Mutants of a minibinder against a clam TRIM33-like ligase

The target was the E3 ubiquitin-protein ligase TRIM33-like from the hard clam Mercenaria mercenaria, possibly only one domain of it. The site combined short strands and loops with the side of a long helix.

Target sequence: MAEGRNQTSIQDGSDADIAFACTPCSADGTREEAIKYCSECDEYLCTTCTKYHHKMKASRDHKLVDTEEGRQELLDVKTTAKIKCRQPQDRDIEMFCGTHDMVYCLMCIATDHRSFCDVTSLKDASRTNFQHEDIERLKDESESLKERLVASEKKKQENIVFVEEKRNNIQKRVTEVEDGMIQHIKTLSKQANCTLNETYTIVKSDLESYIAKLRRRI

The starting binder had 69 residues in three helices: MSEEEEEHQQYLFTIAPFYKQAVRNGSGNIKYLKAMIRYGMRLFKDNKSVVELLQVLLEVLELMEAQRN

Predicted starting complex, target first:
């Protein structure tokens, strides 16, 4: 995310000199320099917030990294080489395959990258200067991948809209069918009652007429 | 040769292989890698070229993480 251009008159630029701002303090509108980072919470913590982090039951067992120690670790290839392989899990990534332009643990090299791969230790590979051509290639590949990921997200959002429209149309059709069935049933009931009443009137009239005939003989 | 030039070259040598692994195979600790990239962006904030590169890498990782969850 690009740093926004400051167009308003901010009287003190000291905030720009803080390497890492404390996350909870920033949420409260205060800028304090962080001394620790919690990867489980994804938060930078000043001295005070670090103390609260240690006191809270939900967070007291979280591992915190010193922000200054983190800087040194980023500059130290040996520290970075401790990043772990996912399959098999928990093995150190120590090797570079030039044929595949990727890093692997020793087990992955032994099983998948035998004699026809150009394999060197990560330590030896890191001694080579990173060329401007390598930077541009990495940037171009990453921009292309970004475009594909954005397009995929857009397509998923379009699918959601489509599914919502389909659901709404189906709900409307169900209601229309229900209303139609209810009206049809009401029509049939009315017709049946009409027929019943007509039949009743005829039968009653016939009986009344017959009763009247019987009364005259007397 | 300035110390600043040596520092960002060493940093890029450190980060680039792990980023490539995470992107191509989905392996590695994406959250840790994002933290390392954010730290580098602040560390080398005066080097436009490095910051622009790291910003793109960070955006890719964020998109991958979002689509994974």
């Amino acid at each position: 995310m690009a740093e926004g251009r400051n167009q308003t008159s901010i009287q003190d630029g000291s905030d720009a000199d803080i390497a890492f701002a404390c996350t909870p303090c920033s949420a409260d509108g205060t800028r304090e320099e962080a001394i620790k980072y919690c990867s489980e919470c994804d938060e930078y913590l000043c001295t005070t917030c670090t103390k609260y982090h240690h006191k809270m039951k939900a967070s007291r067992d979280h591992k915190l990294v010193d922000t200054e120690e983190g800087r040194q670790e980023l500059l130290d290839v040996k520290t970075t080489a401790k990043i772990k392989c996912r399959q098999p899990q928990d093995r150190d990534i120590e090797m570079f395959c030039g044929t595949h332009d990727m890093v692997y643990c020793l087990m992955c090299i032994a099983t998948d990258h035998r004699s026809f791969c150009d394999v060197t230790s990560l330590k030896d590979a890191s001694r080579t200067n990173f060329q401007h051509e390598d930077i541009e290639r990495l940037k171009d590949e990453s921009e292309s991948l970004k475009e594909r990921l954005v397009a995929s997200e857009k397509k998923k959002q379009e699918n959601i809209v489509f599914v919502e429209e389909k659901r709404n149309n189906i709900q409307k059709r169900v209601t229309e069918v229900e209303d139609g069935m209810i009206q049809h049933i009401k029509t049939l009931s009315k017709q049946a009652n009409c027929t019943l009443n007509e039949t009743y009137t005829i039968v009653k009239s016939d009986l009344e007429s017959y009763i009247a005939k019987l009364r005259r003989r007397i | 040769m300035s110390e600043e030039e040596e520092e960002h070259q060493q940093y890029l040598f450190t980060i680039a292989p792990f980023y490539k692994q995470a992107v191509r195979n989905g392996s590695g600790n994406i959250k840790y890698l994002k933290a390392m990239i954010r730290y580098g962006m602040r560390l080398f904030k005066d080097n436009k070229s490095v910051v622009e590169l790291l910003q793109v890498l960070l955006e890719v990782l964020e998109l991958m993480e979002a689509q994974r969850n």

All structures and binding effects here were predicted by computer, and none was measured in a laboratory. Each mutant was made from the best binder so far, called the parent, and compared with it.

The first mutant changed glutamine 55 to glutamate in helix 3, where the glutamine had no lasting target contact. What this did to predicted binding was essentially nothing, and the parent was kept. The glutamate found no partner either, which probably explained the tolerance.

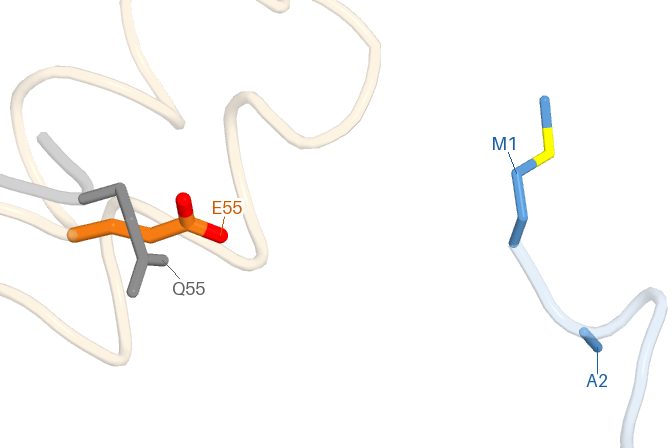
Glutamine 55 to glutamate with target Met1 and Ala2, showing the old side chain in gray, the new in orange and target residues in blue. Throughout, dashed lines are the polar contacts of just the one model drawn; the text counts only contacts that most of the models share.

The next mutant paired leucine 12 to threonine with glutamate 59 to methionine. The leucine, in helix 1, lay against target Phe130 and Ile135, and the glutamate, in helix 3, formed a salt bridge with target Lys146. Introducing both was predicted to lower binding. The mutant could not be placed reliably. Reduced hydrophobic cover, the lost charge pair or both may have been responsible.

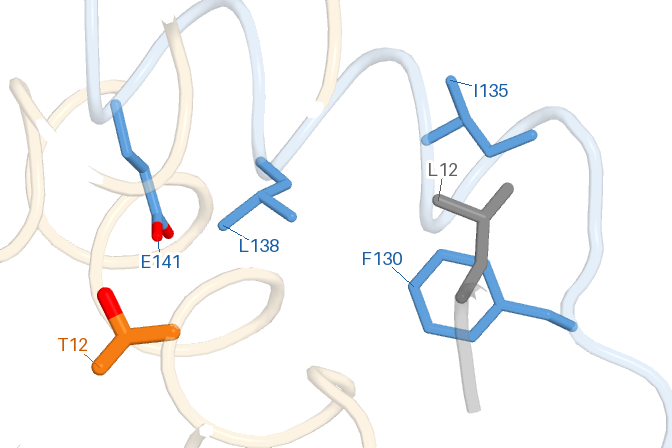
Leucine 12 to threonine, with target Phe130, Ile135 and Leu138.

Leucine 53 to glutamate altered a helix 3 residue resting on target Leu138 and Lys139. When it was applied, contact with the target was expected to weaken. No dependable binding mode emerged. A carboxylate beside Leu138 was probably too costly, even with a lysine nearby.

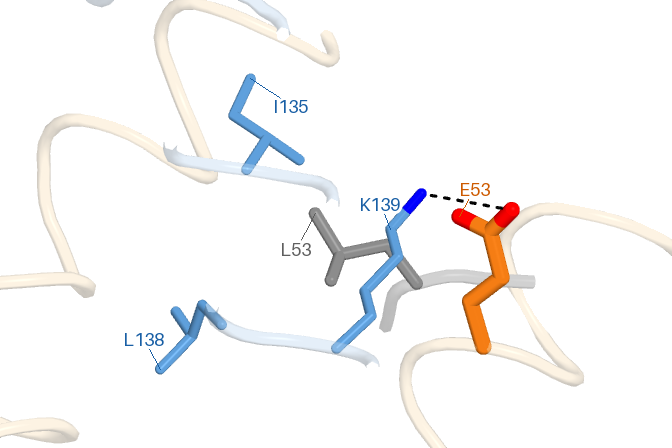
Leucine 53 to glutamate, with target Ile135, Leu138 and Lys139.

Lysine 20 to isoleucine replaced a helix 1 residue that made a salt bridge with target Asp101. Its predicted effect was to reduce binding, and the binder's placement became uncertain. Isoleucine could not pair with the aspartate, which may have mattered in this arrangement.

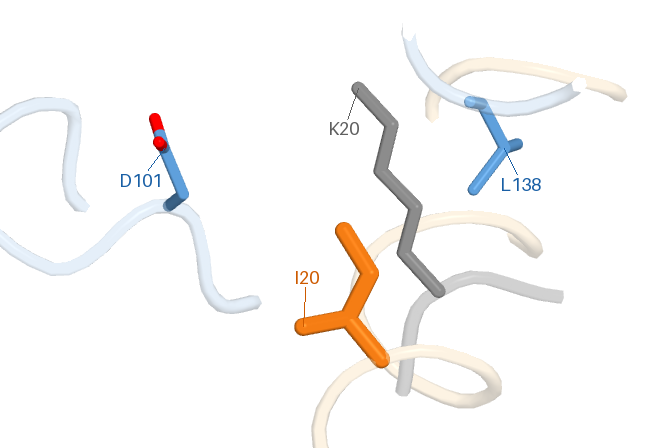
Lysine 20 to isoleucine, with target Asp101 and Leu138.

Lysine 20 to isoleucine was then combined with arginine 24 to alanine. The arginine, one turn along, also paired with target Asp101 and hydrogen-bonded to the backbone there and at His100. Introducing the two lowered predicted binding and gave no convincing complex. Since the lysine mutation had done that alone, the arginine's share was unknown.

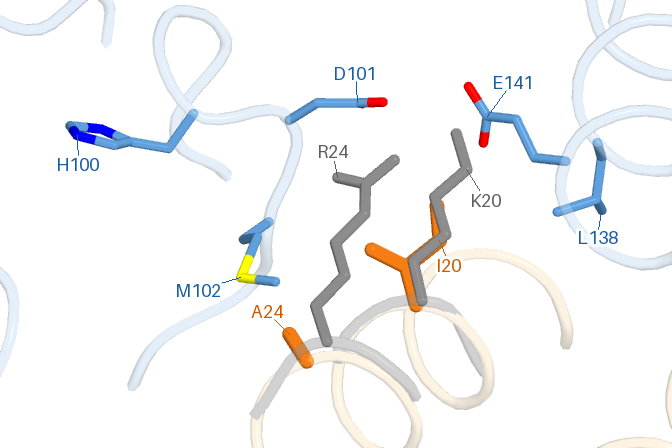
Lysine 20 to isoleucine and arginine 24 to alanine, with target His100, Asp101 and Met102.

In helix 2, arginine 38 to valine accompanied arginine 42 to leucine. The first arginine paired with target Asp42. The second lay on target Ala19 and Phe20 and hydrogen-bonded to the backbone of Ile18 and Ala19, though close to the like charge of target Arg31. With both applied, modelled binding weakened and no clear arrangement was found. Losing the polar links may have outweighed any relief from repulsion.

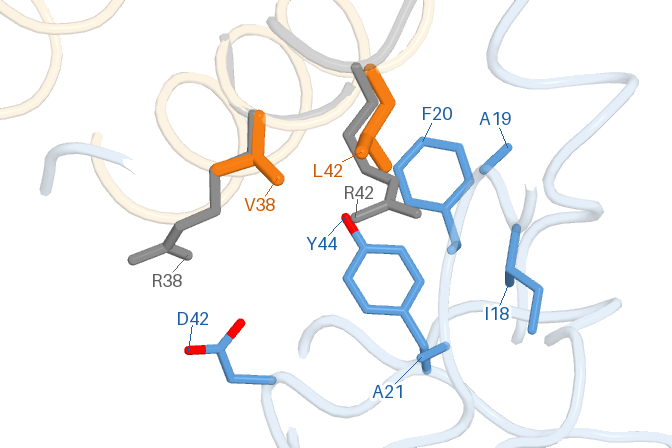
Arginine 38 to valine and arginine 42 to leucine, with target Ile18, Ala19, Phe20 and Asp42.

Tyrosine 32 to tryptophan, at a helix 2 position touching target Ile83, was tried with glutamine 55 to glutamate, away from any steady contact. What the pair did to predicted binding was very little, and the parent stayed. The tryptophan kept Ile83 and also reached target Thr79 and Thr80, so a larger ring seemed to fit without paying off.

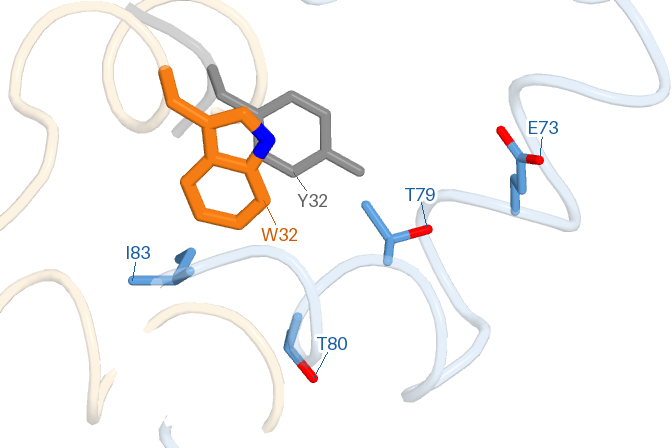
Tyrosine 32 to tryptophan, with target Thr79, Thr80 and Ile83.

Leucine 12 to serine and leucine 53 to lysine altered the side chains covering target Phe130 and Ile135, and Leu138 and Lys139, respectively. Introducing them was predicted to lower binding, and the model settled on no trustworthy position. As with the earlier mutations at these sites, polar groups probably suited the hydrophobic surface poorly.

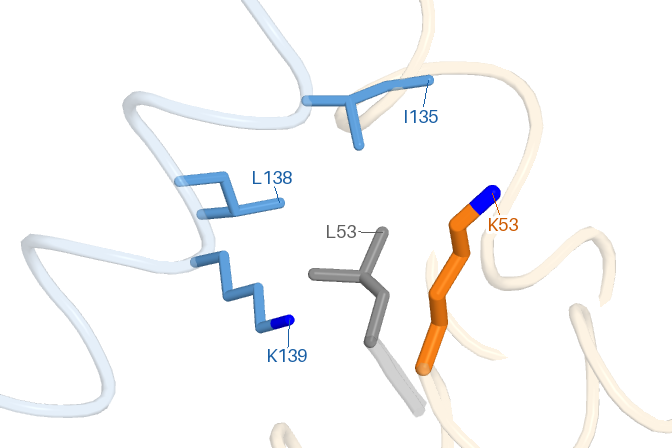
Leucine 53 to lysine, with target Ile135, Leu138 and Lys139.

Phenylalanine 18 to threonine came with valine 60 to leucine. The helix 1 ring touched target Thr80, Ile83, Ile93 and Val103, while the helix 3 valine sat among target Ser142, Leu145 and Lys146. When both were applied, computed binding weakened and the docking was unreliable. Threonine may have been too small and polar, or leucine too bulky.

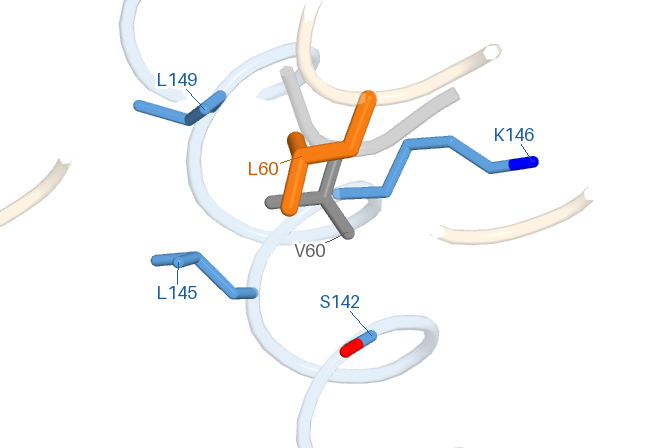
Valine 60 to leucine, with target Ser142, Leu145, Lys146 and Leu149.

Phenylalanine 18 to leucine changed the same ring, together with leucine 63 to isoleucine, which lay on target Lys146 and Leu149 from helix 3. The predicted effect was to improve binding, and this mutant became the parent. Binder Ile63 kept its partners, while Leu18 retained only target Val103. The binder shifted, bringing its Met36 onto target Ile83 and its Leu53 onto target Ile135, and its Arg24 let go of target Asp101. The new seating may have helped, but neither mutation could be credited alone.

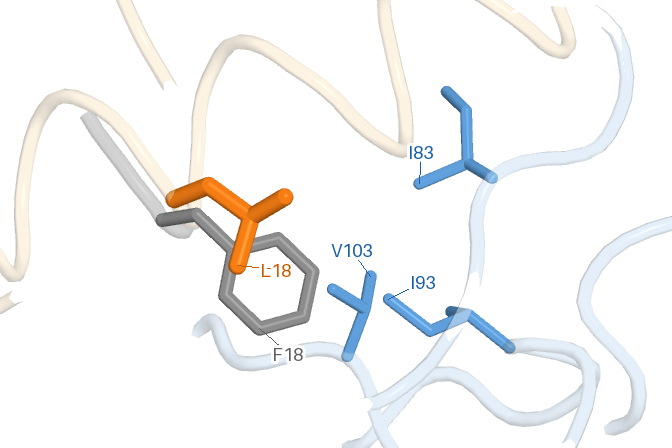
Phenylalanine 18 to leucine, with target Ile83, Ile93 and Val103.

Tyrosine 11 to methionine was joined with valine 60 to glutamine. The helix 1 tyrosine only grazed target Ile83, and the valine still met target Ser142, Leu145 and Lys146. Introducing the pair was predicted to lower binding sharply, leaving no credible complex. A long polar side chain at 60 was a plausible cause, though the methionine could have contributed.

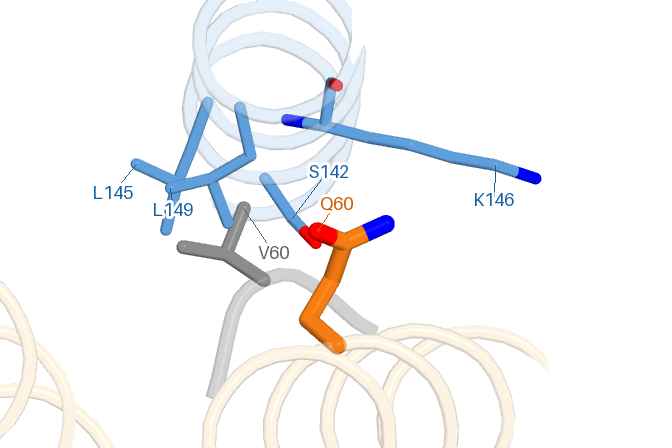
Valine 60 to glutamine, with target Ser142, Leu145, Lys146 and Leu149.

Valine 60 to phenylalanine tested that same position alone. When it was applied, contact with the target was expected to weaken, and the binder's position was again unresolved. The ring was hydrophobic but probably too large for the space between the helices.

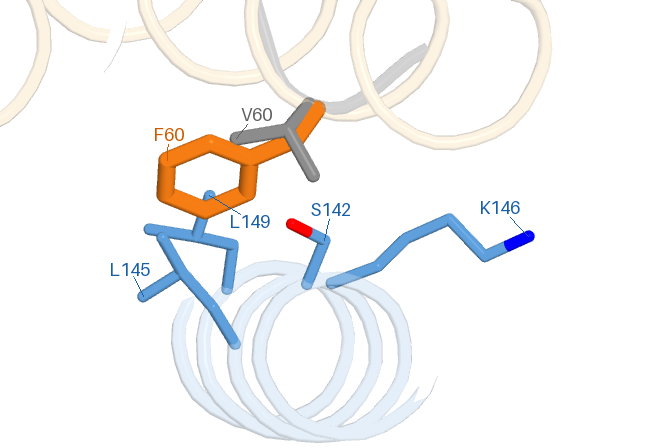
Valine 60 to phenylalanine, with target Ser142, Leu145, Lys146 and Leu149.

Phenylalanine 44 to histidine changed a helix 2 residue with no regular target contact. What it did to predicted binding was improve it, and the mutation was carried forward. The histidine also stayed clear of the target, so direct contacts did not explain the gain. Elsewhere, binder Phe13 and Thr14 reached target Leu122, and binder Tyr32 hydrogen-bonded to the backbone of target Lys84. Binder Lys20 lost its bridge to target Asp101, suggesting that this pair was dispensable by then.

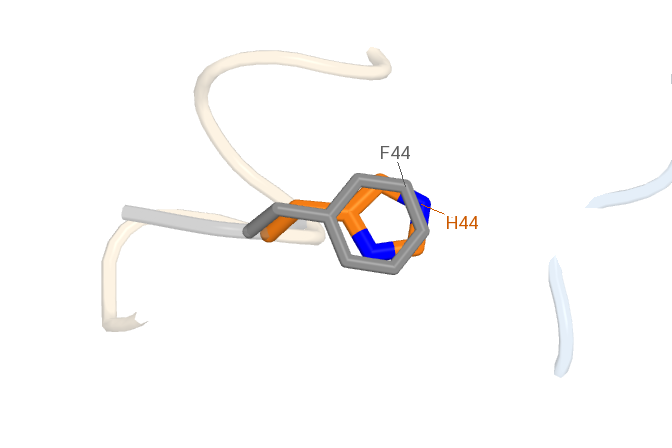
Phenylalanine 44 to histidine, with no target residue near enough to draw.

Lysine 45 to histidine fell in the following loop, by then out of steady contact with the target. Introducing it left predicted binding about the same, and it was not adopted. The histidine gained no partner, as might be expected away from the interface.

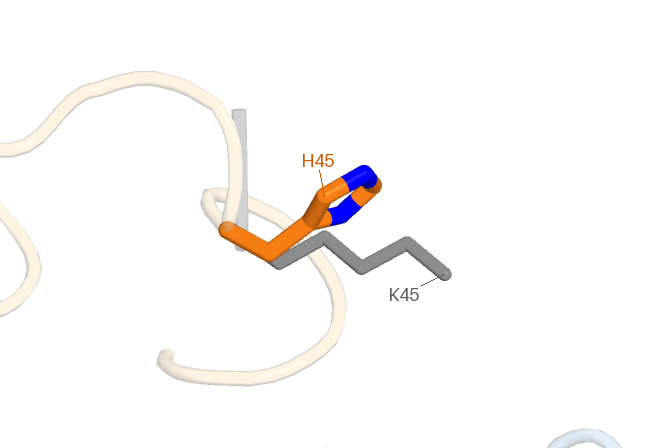
Lysine 45 to histidine, with no target residue near enough to draw.

Valine 60 to glutamine was next tried alone, again replacing the contact with target Ser142, Leu145 and Lys146. With it applied, modelled binding weakened. The glutamine touched Leu145 and hydrogen-bonded to the Lys146 backbone, but binder Val23, Leu53 and Val56 lost their packing on target Leu145, Leu138 and Ser142, respectively. Every replacement tried at 60 was larger than valine, so crowding was a likely common problem.

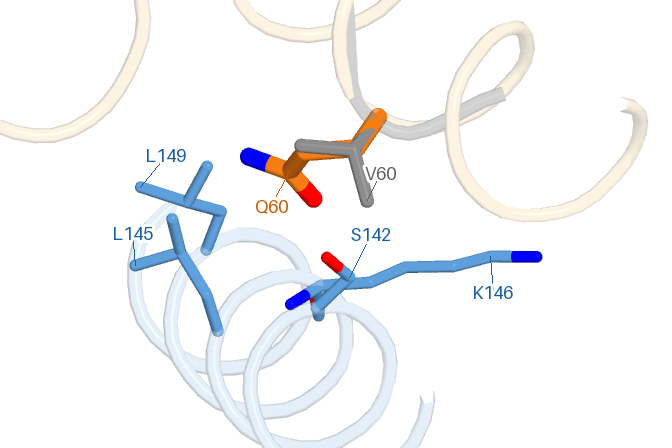
Valine 60 to glutamine, with target Ser142, Leu145, Lys146 and Leu149.

Tyrosine 39 to arginine was combined with aspartate 46 to asparagine. The helix 2 tyrosine rested on target Ala81, and the loop aspartate had no consistent partner. The predicted effect was better binding, making this the new parent. The arginine only brushed target Lys82 and the asparagine made no steady contact, so the contacts offered little explanation. Both mutations made the binder less negative, but their effects were not separated.

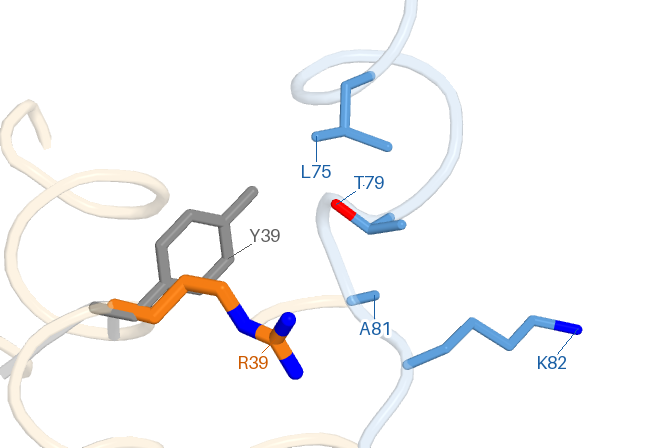
Tyrosine 39 to arginine, with target Thr79, Ala81 and Lys82.

In helix 1, proline 17 to threonine was paired with glutamine 21 to histidine. Both old residues touched target Met102, and the proline also met Val103. Introducing them was predicted to raise binding, and both were kept. The new residues held the same partners, while binder Glu6 and Gln10 gained target Lys123 and binder Tyr11 gained target Ala81. Removing a mid-helix proline may have steadied the helix, although the histidine could equally have helped.

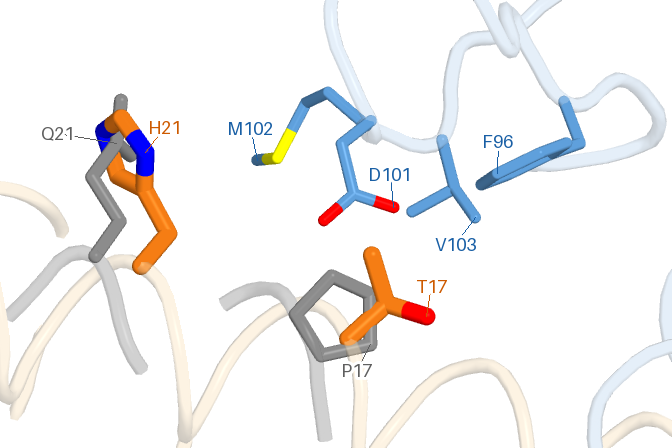
Proline 17 to threonine and glutamine 21 to histidine, with target Phe96, Met102 and Val103.

Phenylalanine 13 to serine came with threonine 14 to phenylalanine, also in helix 1. The ring nestled among target Phe96, Leu122, Ala125, Ser126, Asn129 and Phe130, and the threonine lay on target Ile83 and Ile93. When both were applied, predicted binding weakened greatly. The serine touched only Ser126, the new ring met Leu122, and the binder shifted, breaking the salt bridge from its Glu6 to target Arg127. An emptied pocket at 13, crowding at 14 or both probably accounted for this.

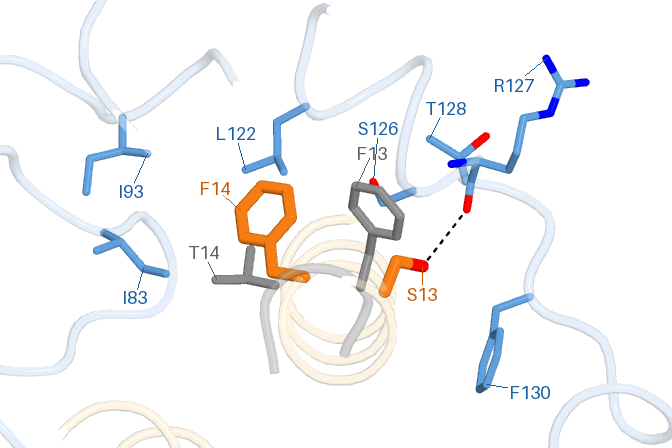
Phenylalanine 13 to serine and threonine 14 to phenylalanine, with target Ile83, Ile93, Leu122, Ser126 and Phe130.

The best design carried Thr17, Leu18, His21, Arg39, His44, Asn46 and Ile63. It had a confidently modelled interface and was predicted to bind far better than the start.

Final sequence: MSEEEEEHQQYLFTIATLYKHAVRNGSGNIKYLKAMIRRGMRLHKNNKSVVELLQVLLEVLEIMEAQRN

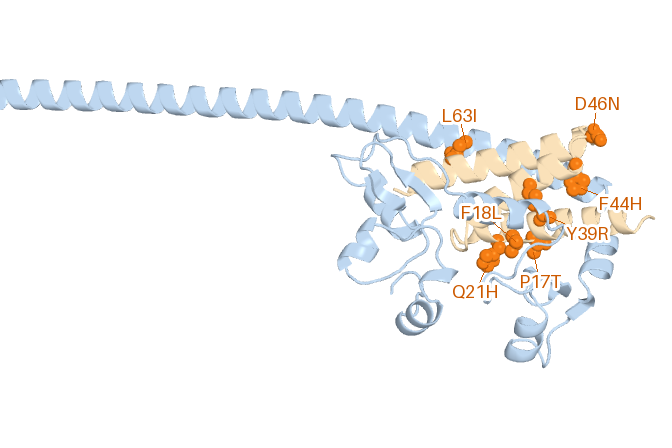
The final complex, with the target pale blue, the binder pale orange and side chains differing from the start as orange spheres.

The predictions favored an interface carried mainly by binder helices 1 and 3. Helix 1 offered an aromatic ring at 13 for the pocket around target Phe96, Leu122 and Phe130, leucine at 12 for Phe130, and a small residue at 14 for Ile83 and Ile93. Binder Thr17, Leu18 and His21 covered the strand at target Met102 and Val103. Helix 3 needed a hydrophobic residue at 53 against target Leu138 and a compact valine at 60 against Leu145, with isoleucine at 63 on Leu149.

Polar links completed the model, though their individual worth was not established. Binder Glu6, Glu52 and Glu59 paired with target Arg127, Lys139 and Lys146, respectively. From helix 2, Tyr32 hydrogen-bonded to the target backbone at Lys84, and Arg39 did so at Val77 and Thr80. The clearest things to avoid were charge at 53 and added bulk at 60. On the evidence of double mutants only, the predictions also disfavored small polar residues at 12 and 13 and a large ring at 14.